# A Minibinder Against a DUF7768 Domain-Containing Protein

The starting design is an 83-residue minibinder that lays a helix and three strands against a helical surface of its target, a DUF7768 domain-containing protein. Every structure and every effect on binding here is computed rather than measured.

Starting design: NLSPEELLELFLELYKEKAAEMKEEETVEEVVMKTVDEIQEEFGVEVDGMAYDDGGEELMFFWAAAGGEQRLFESVLPKTKYQ

Target: MSINKFNSEGYYDPTAYEAMTAVEKEEKALRAFRPIVYICSPYAGAVSENIENARKYSRFAVDKGYIPVAPHLLFPQFLNDNNPKERQLGLFFGNALMSKCSEVWVFGDRISAGMEAEIRRAKWKNYRLRYFTNTCEEV

The two are predicted to dock like this:
Amino acid sequence: MSINKFNSEGYYDPTAYEAMTAVEKEEKALRAFRPIVYICSPYAGAVSENIENARKYSRFAVDKGYIPVAPHLLFPQFLNDNNPKERQLGLFFGNALMSKCSEVWVFGDRISAGMEAEIRRAKWKNYRLRYFTNTCEEV
Amino acid sequence: NLSPEELLELFLELYKEKAAEMKEEETVEEVVMKTVDEIQEEFGVEVDGMAYDDGGEELMFFWAAAGGEQRLFESVLPKTKYQ
Repeated sequence: MSINKFNSEGYYDPTAYEAMTAVEKEEKALRAFRPIVYICSPYAGAVSENIENARKYSRFAVDKGYIPVAPHLLFPQFLNDNNPKERQLGLFFGNALMSKCSEVWVFGDRISAGMEAEIRRAKWKNYRLRYFTNTCEEV
Repeated sequence: NLSPEELLELFLELYKEKAAEMKEEETVEEVVMKTVDEIQEEFGVEVDGMAYDDGGEELMFFWAAAGGEQRLFESVLPKTKYQ
């Protein structure tokens, strides 16, 4: 739909044009909005399998219109998980990222100690928790 | 306005008071989280803290954003009455 910038007498009428532009900007911003979600899933143990699953869970969040944050796909690339202090630092960074997410999504039937700590923090801070199976079906 | 360093000092003072009154069923993590929440509510700032054990000492990572700055600290936590 096009808006005529000029009235029937040929004068410029910016009021109608400006109102339509403002509406269009708001609609574009709403369509671009994607909430950020924290991906809580296993890492330790079967690390290769857990990484592949975390990628699947992250893609599921993308398909649902969210921006996924999966700290266990990121921090092990440059923090040494075998160093106890660096492992704790990674957990602290994850907590900081969780505080910037709209929701926390927990995947899988098995809840590891690390996942339990993340869930406990989400409950303390009253973040929105949602639970999914390992096949991305909401419980 | 408090700087990130001043917020760390304030956190340690408030934590010390809570740790001295810590209930038997509470954990260090819970006392840290209570102290974080109190500072955020009282001063309208963003801070966070997480305790960890480094071979017999209770340490903390502490983060604060204030005055256009943000800083991460590592500090020793005061002992609780159960330590």

The binder's strands cover the target's Phe92 and its neighbors, while helix 2 of the binder rests against the target's Trp124. Salt bridges border both patches. Below, residues numbered 85 and higher belong to the target, and all others to the binder. Each mutant is made from the working design, the best so far, and compared with it.

## Strand 1 and its neighbors

What happens if we change Gly49 to Met, where strand 1 only grazes the target's Phe92?

Prediction: The mutant comes out behind. Methionine merely brushes Arg121, and the salt bridges from Asp37 to Lys125 and Glu46 to Lys100 disappear. Its bulk may shift how the binder sits.

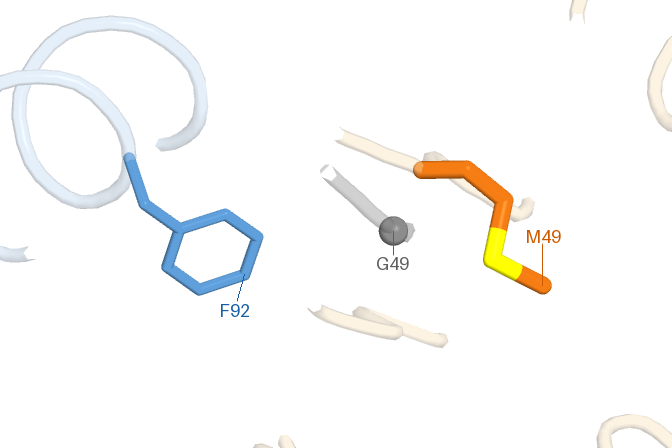
Gly49 to Met near Phe92, with the old side chain gray, the new one orange and target residues blue. Only one of the repeated predictions is pictured each time, with dashes for its possible hydrogen bonds; the text counts only contacts that most of the models share.

How about Asp53 to Asn, at a strand 1 position with no lasting target contact?

Prediction: Essentially nothing changes, and Asp53 stays. Asparagine finds no partner either, so this charge seems to matter little.

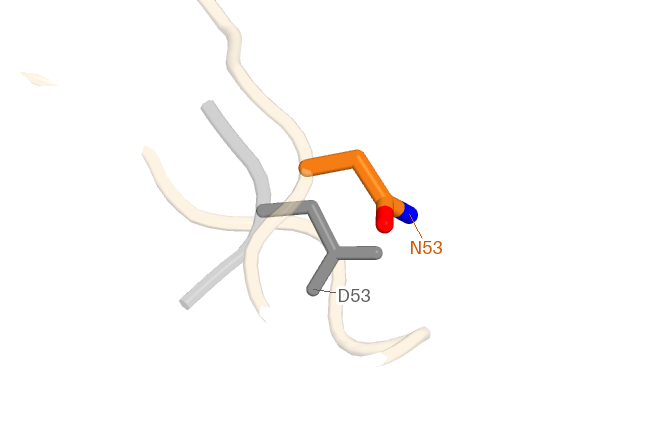
Asp53 to Asn, with no target residue near enough to draw.

Met50 on strand 1 lies against Gln88, Leu91 and Phe92, and Trp63 on strand 2 also meets Phe92. What if we combine Met50 to Tyr with Trp63 to Val?

Prediction: The calculation strongly disfavors the pair and cannot place the binder reliably. A rigid ring and a shortened side chain may spoil the fit around Phe92, but their effects cannot be separated.

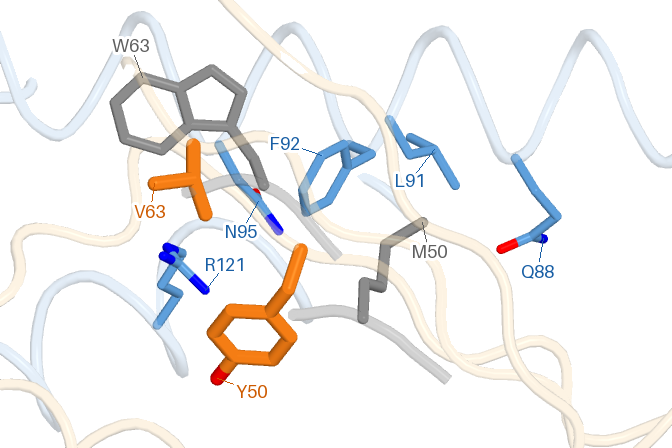
Met50 to Tyr and Trp63 to Val, overlaid on the earlier pose near Gln88, Leu91 and Phe92.

## Helix 2 and the target's Trp124

Lys34 on helix 2 leans on Trp124, while Leu59 on strand 2 has no regular target partner. How do Lys34 to Glu and Leu59 to Ser fare together?

Prediction: Predicted binding is stronger, and both mutations enter the working design. Glu34 still meets Trp124 and Glu30 joins it, though Glu46 loses its salt bridge. Negative charge may suit this basic region of the target, but neither mutation can be credited alone.

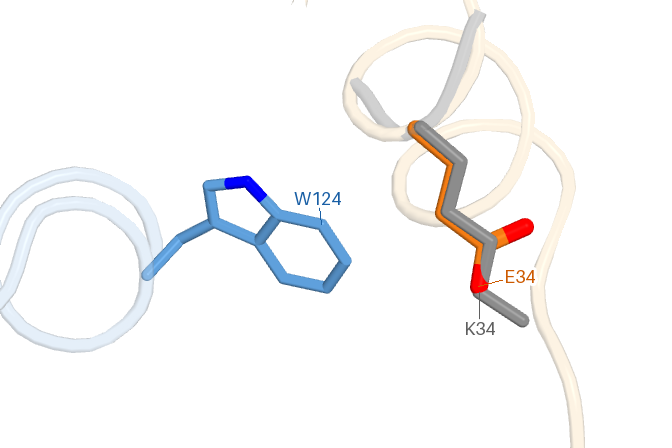
Lys34 to Glu beside Trp124, with the old binder overlaid on the new pose.

Met33 on the same helix also touches Trp124. What does Met33 to Ile do?

Prediction: It is expected to reduce affinity. Isoleucine still reaches Trp124, but Glu34 loses its contact with that ring and Asp37 its hydrogen bond. A branched side chain may fit less easily than flexible methionine.

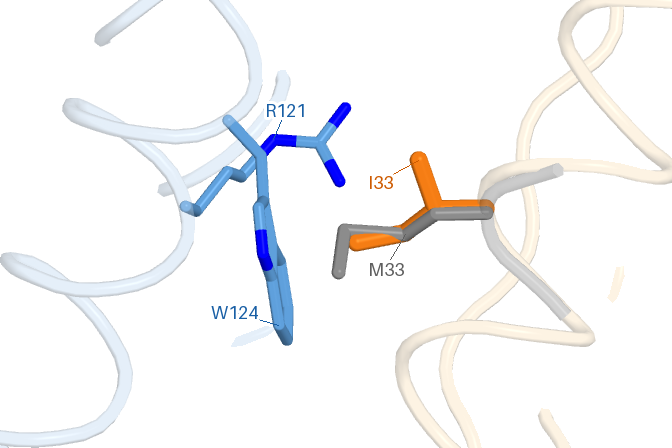
Met33 to Ile near Arg121 and Trp124.

## Strands 2 and 3

Phe61 on strand 2 nestles among Lys85, Gln88, Leu89 and Phe92. What follows from Phe61 to Leu?

Prediction: This mutant falls far behind, with no dependable binding arrangement. Leucine is hydrophobic too, but probably cannot replace the broad, flat ring.

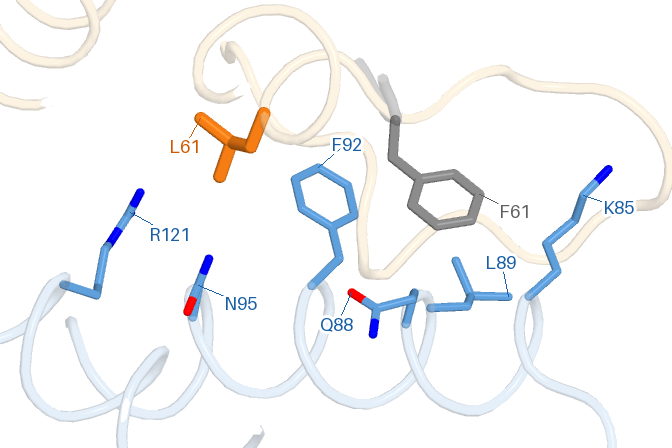
Phe61 to Leu, overlaid on the earlier pose near Lys85, Gln88, Leu89 and Phe92.

Glu74 on strand 3 rests against Lys85 and forms a salt bridge with it. What about Glu74 to Ser?

Prediction: The two designs come out about level, so Glu74 remains. Serine hydrogen-bonds to Lys85, and Tyr52 now touches that lysine, which may compensate for the lost charge pair.

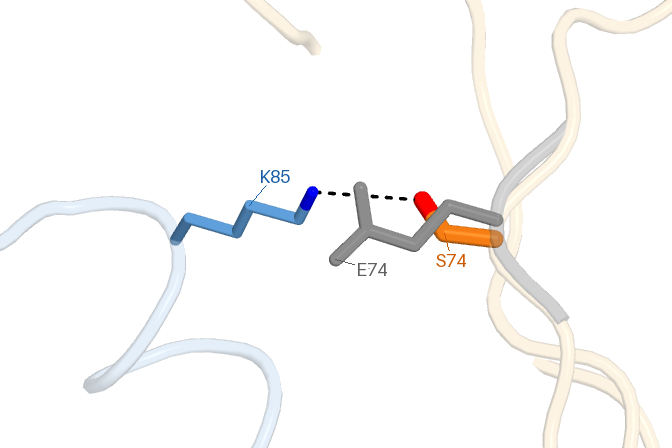
Glu74 to Ser beside Lys85.

Back on strand 2, Trp63 sits against Phe92. How does Trp63 to Arg compare?

Prediction: The calculation favors it, and Arg63 joins the working design. Arginine keeps the Phe92 contact and also reaches Ala96, suggesting that its long, flexible chain follows this surface better than a rigid ring.

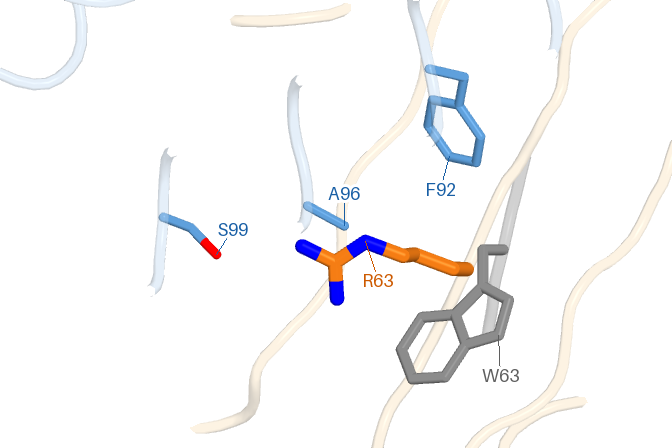
Trp63 to Arg near Phe92, Ala96 and Ser99.

Asp37 on helix 2 touches and hydrogen-bonds to Trp124 and pairs with Lys125, while Phe61 occupies its patch between Lys85 and Phe92. What comes of Asp37 to Glu with Phe61 to Met?

Prediction: Predicted binding is much weaker, and the binder's placement becomes uncertain. Both patches may be disturbed at once, though this mutant cannot tell us each mutation's share.

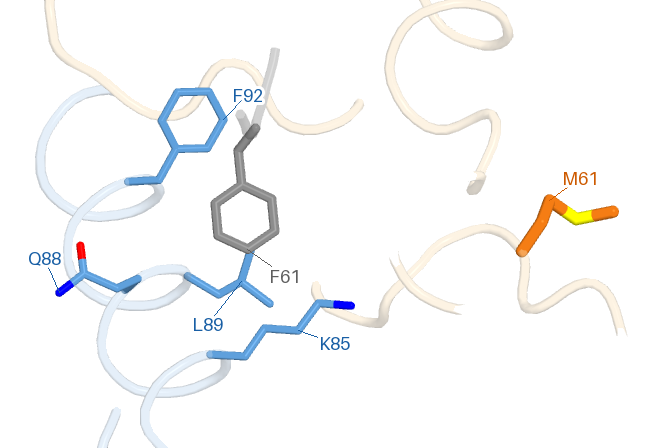
Phe61 to Met, overlaid on the earlier pose near Lys85, Gln88, Leu89 and Phe92.

Phe62 on strand 2 makes only glancing contact with Phe92. Does Phe62 to Val matter?

Prediction: The mutant comes out far behind. Valine also just skims Phe92, but Glu29 loses its salt bridge to Arg120, and Tyr52 and Phe61 lose touch with Lys85. Such distant losses suggest that Phe62 supports the binder's own shape.

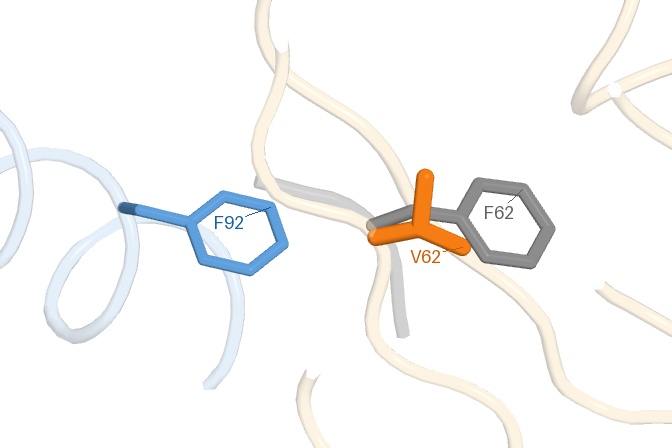
Phe62 to Val near Phe92.

## Along strand 1

Tyr52 now lies against Lys85 and Gln88. What if Tyr52 to Phe removes its hydroxyl?

Prediction: Computed binding is about the same, and tyrosine stays. Phenylalanine keeps those contacts, and Asp54 gains a salt bridge to Lys85. In this setting the ring appears sufficient.

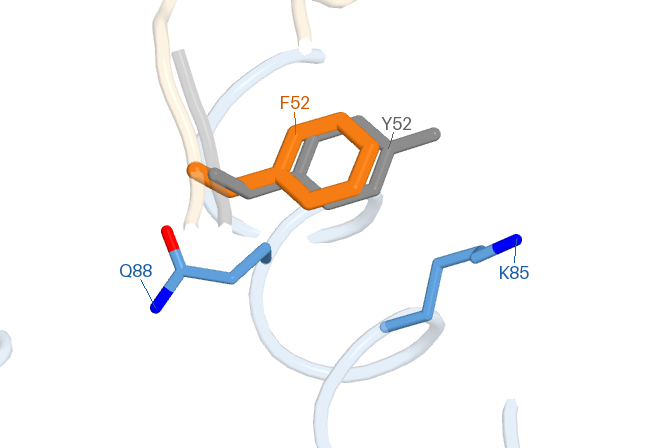
Tyr52 to Phe beside Lys85 and Gln88.

And Tyr52 to Gln, which offers the same target residues a flexible amide?

Prediction: It is heavily disfavored by the calculation, which finds no trustworthy placement. The aromatic surface is probably what is missing.

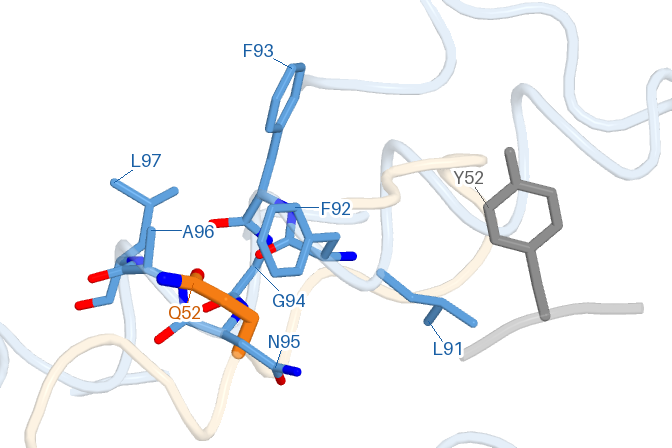
Tyr52 to Gln, overlaid on the earlier pose with target residues Leu91 through Leu97.

Asp48 touches Phe92 and forms a salt bridge with Arg121. What would Asp48 to Tyr do?

Prediction: A large drop in affinity is expected, and the complex cannot be modelled with confidence. Tyrosine removes the charge that suits Arg121 and may also crowd the site.

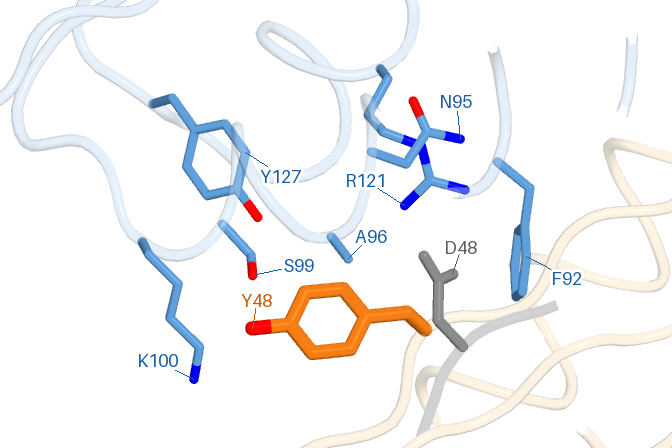
Asp48 to Tyr, overlaid on the earlier pose near Phe92, Asn95, Lys100 and Arg121.

Gly49 still has only a faint contact with Phe92. How does Gly49 to Ala turn out?

Prediction: It comes out ahead and becomes the working design. Alanine hardly reaches Phe92 either, Met50 leaves Gln88, and Arg63 approaches the like-charged Arg121, so the contacts do not explain the gain. A methyl group may steady the strand without methionine's bulk.

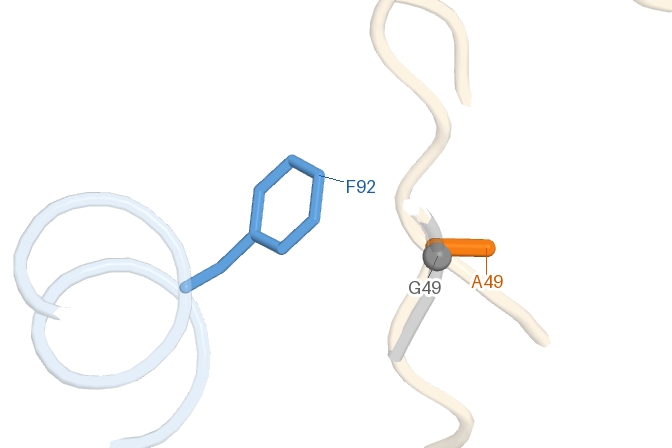
Gly49 to Ala near Phe92.

## The target surface from Lys85 to Arg121

Phe61 still contacts Lys85, Gln88, Leu89 and Phe92. What does Phe61 to Met do by itself?

Prediction: Predicted binding is weaker. Methionine keeps Gln88, Leu89 and Phe92 but misses Lys85, and Leu72 on strand 3 loses Phe93. The ring again seems the better shape for this patch.

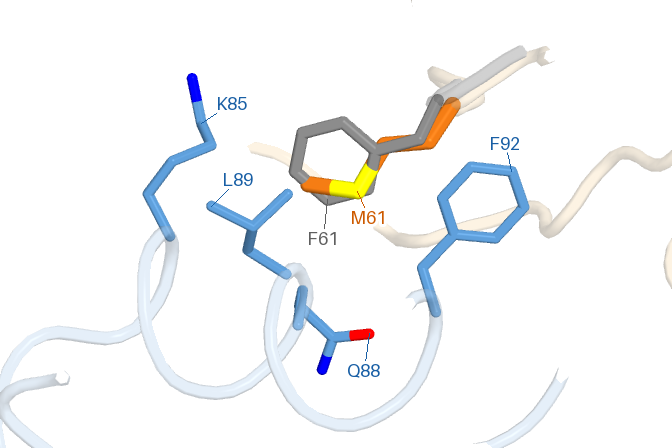
Phe61 to Met among Lys85, Gln88, Leu89 and Phe92.

With Tyr52 resting on Gln88 and the positively charged Lys85, what should we expect of Tyr52 to Glu?

Prediction: The calculation disfavors it. Glutamate only brushes Lys85 and forms no salt bridge, apparently giving up the ring's packing for little in return.

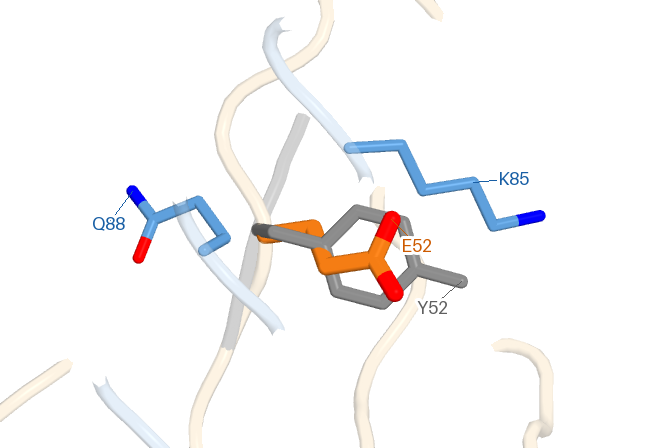
Tyr52 to Glu near Lys85 and Gln88.

What about Tyr52 to Phe at that same Lys85 and Gln88 contact, now that Ala49 is present?

Prediction: This time the mutant comes out behind. Phenylalanine keeps Gln88, and Asp54 again pairs with Lys85, but both Phe52 and Phe61 lose that lysine, and Leu72 loses Phe93. The hydroxyl's value seems to depend on the rest of the strand.

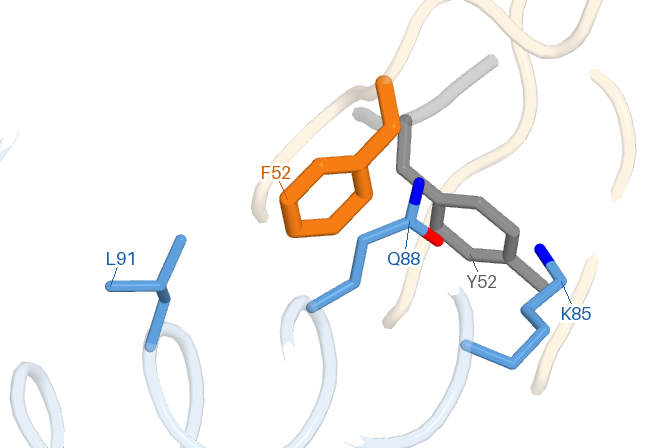
Tyr52 to Phe near Lys85, Gln88 and Leu91.

Asp48 meets Phe92 and Arg121, and Tyr52 meets Lys85 and Gln88. How do Asp48 to Asn and Tyr52 to Asn do together?

Prediction: Computed binding is far weaker. Asn48 stays on Phe92 but trades the Arg121 salt bridge for a hydrogen bond, while Asn52 scarcely reaches its partners. The lost charge, the lost ring or both could be responsible.

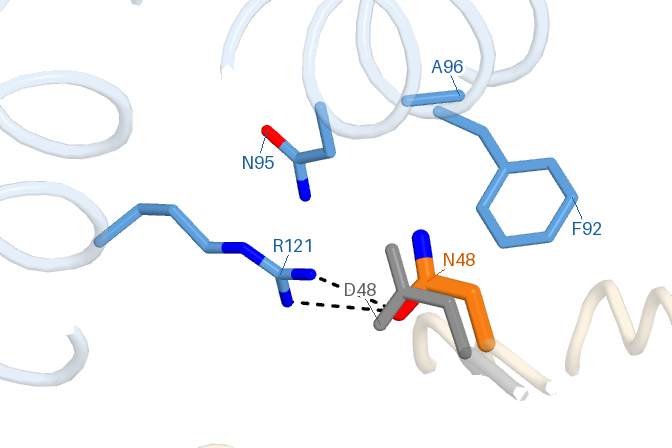
Asp48 to Asn near Phe92, Asn95, Ala96 and Arg121.

Glu29 on helix 2 forms a salt bridge with Arg120, while Arg63 lies on Phe92 and Ala96, close to Arg121. What results from Glu29 to Gln with Arg63 to Tyr?

Prediction: The pair is expected to reduce affinity. Gln29 has no lasting partner, and Tyr63 keeps Phe92 but not Ala96. These losses may together outweigh any relief from repulsion by Arg121.

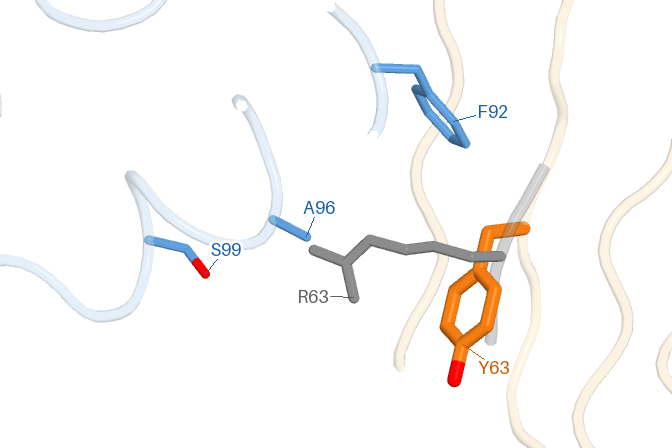
Arg63 to Tyr near Phe92, Ala96 and Ser99.

## The whole interface

The best design carries Lys34 to Glu, Gly49 to Ala, Leu59 to Ser and Trp63 to Arg. It comes out far ahead of the start in the prediction, with a confidently modelled interface.

Final design: NLSPEELLELFLELYKEKAAEMKEEETVEEVVMETVDEIQEEFGVEVDAMAYDDGGEESMFFRAAAGGEQRLFESVLPKTKYQ

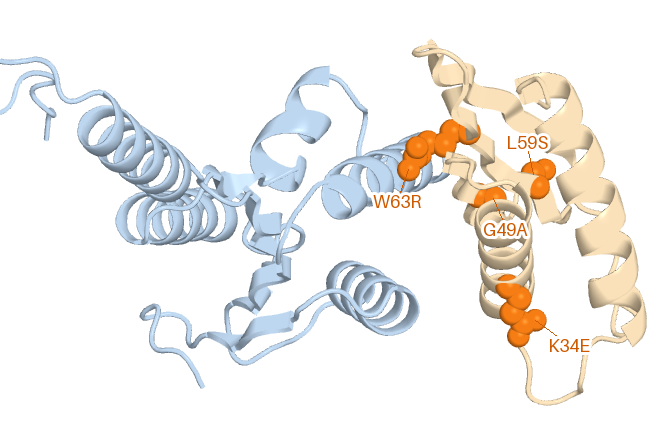
The final complex, with the target pale blue, the binder pale orange and side chains that differ from the start as orange spheres.

The predictions favor a binder that covers the target's Phe92 patch with hydrophobic side chains: aromatic Phe61 and Tyr52 toward Lys85 and Gln88, alongside Met50 and Leu72. Long, flexible arginine suits position 63, and small alanine suits position 49. Against the target's Trp124, they favor flexible Met33 among the acidic Glu30, Glu34 and Asp37.

Around these patches, binder acids meet target bases: Glu29 with Arg120, Asp37 with Lys125, Glu46 with Lys100, Asp48 with Arg121, and Glu74 with Lys85, although serine serves about as well at 74. The calculations argue against removing the rings at 52 and 61, adding bulk at 48, placing a long side chain at 49, or branching at 33. They also favor keeping Phe62, which hardly meets the target but may hold its neighbors in position.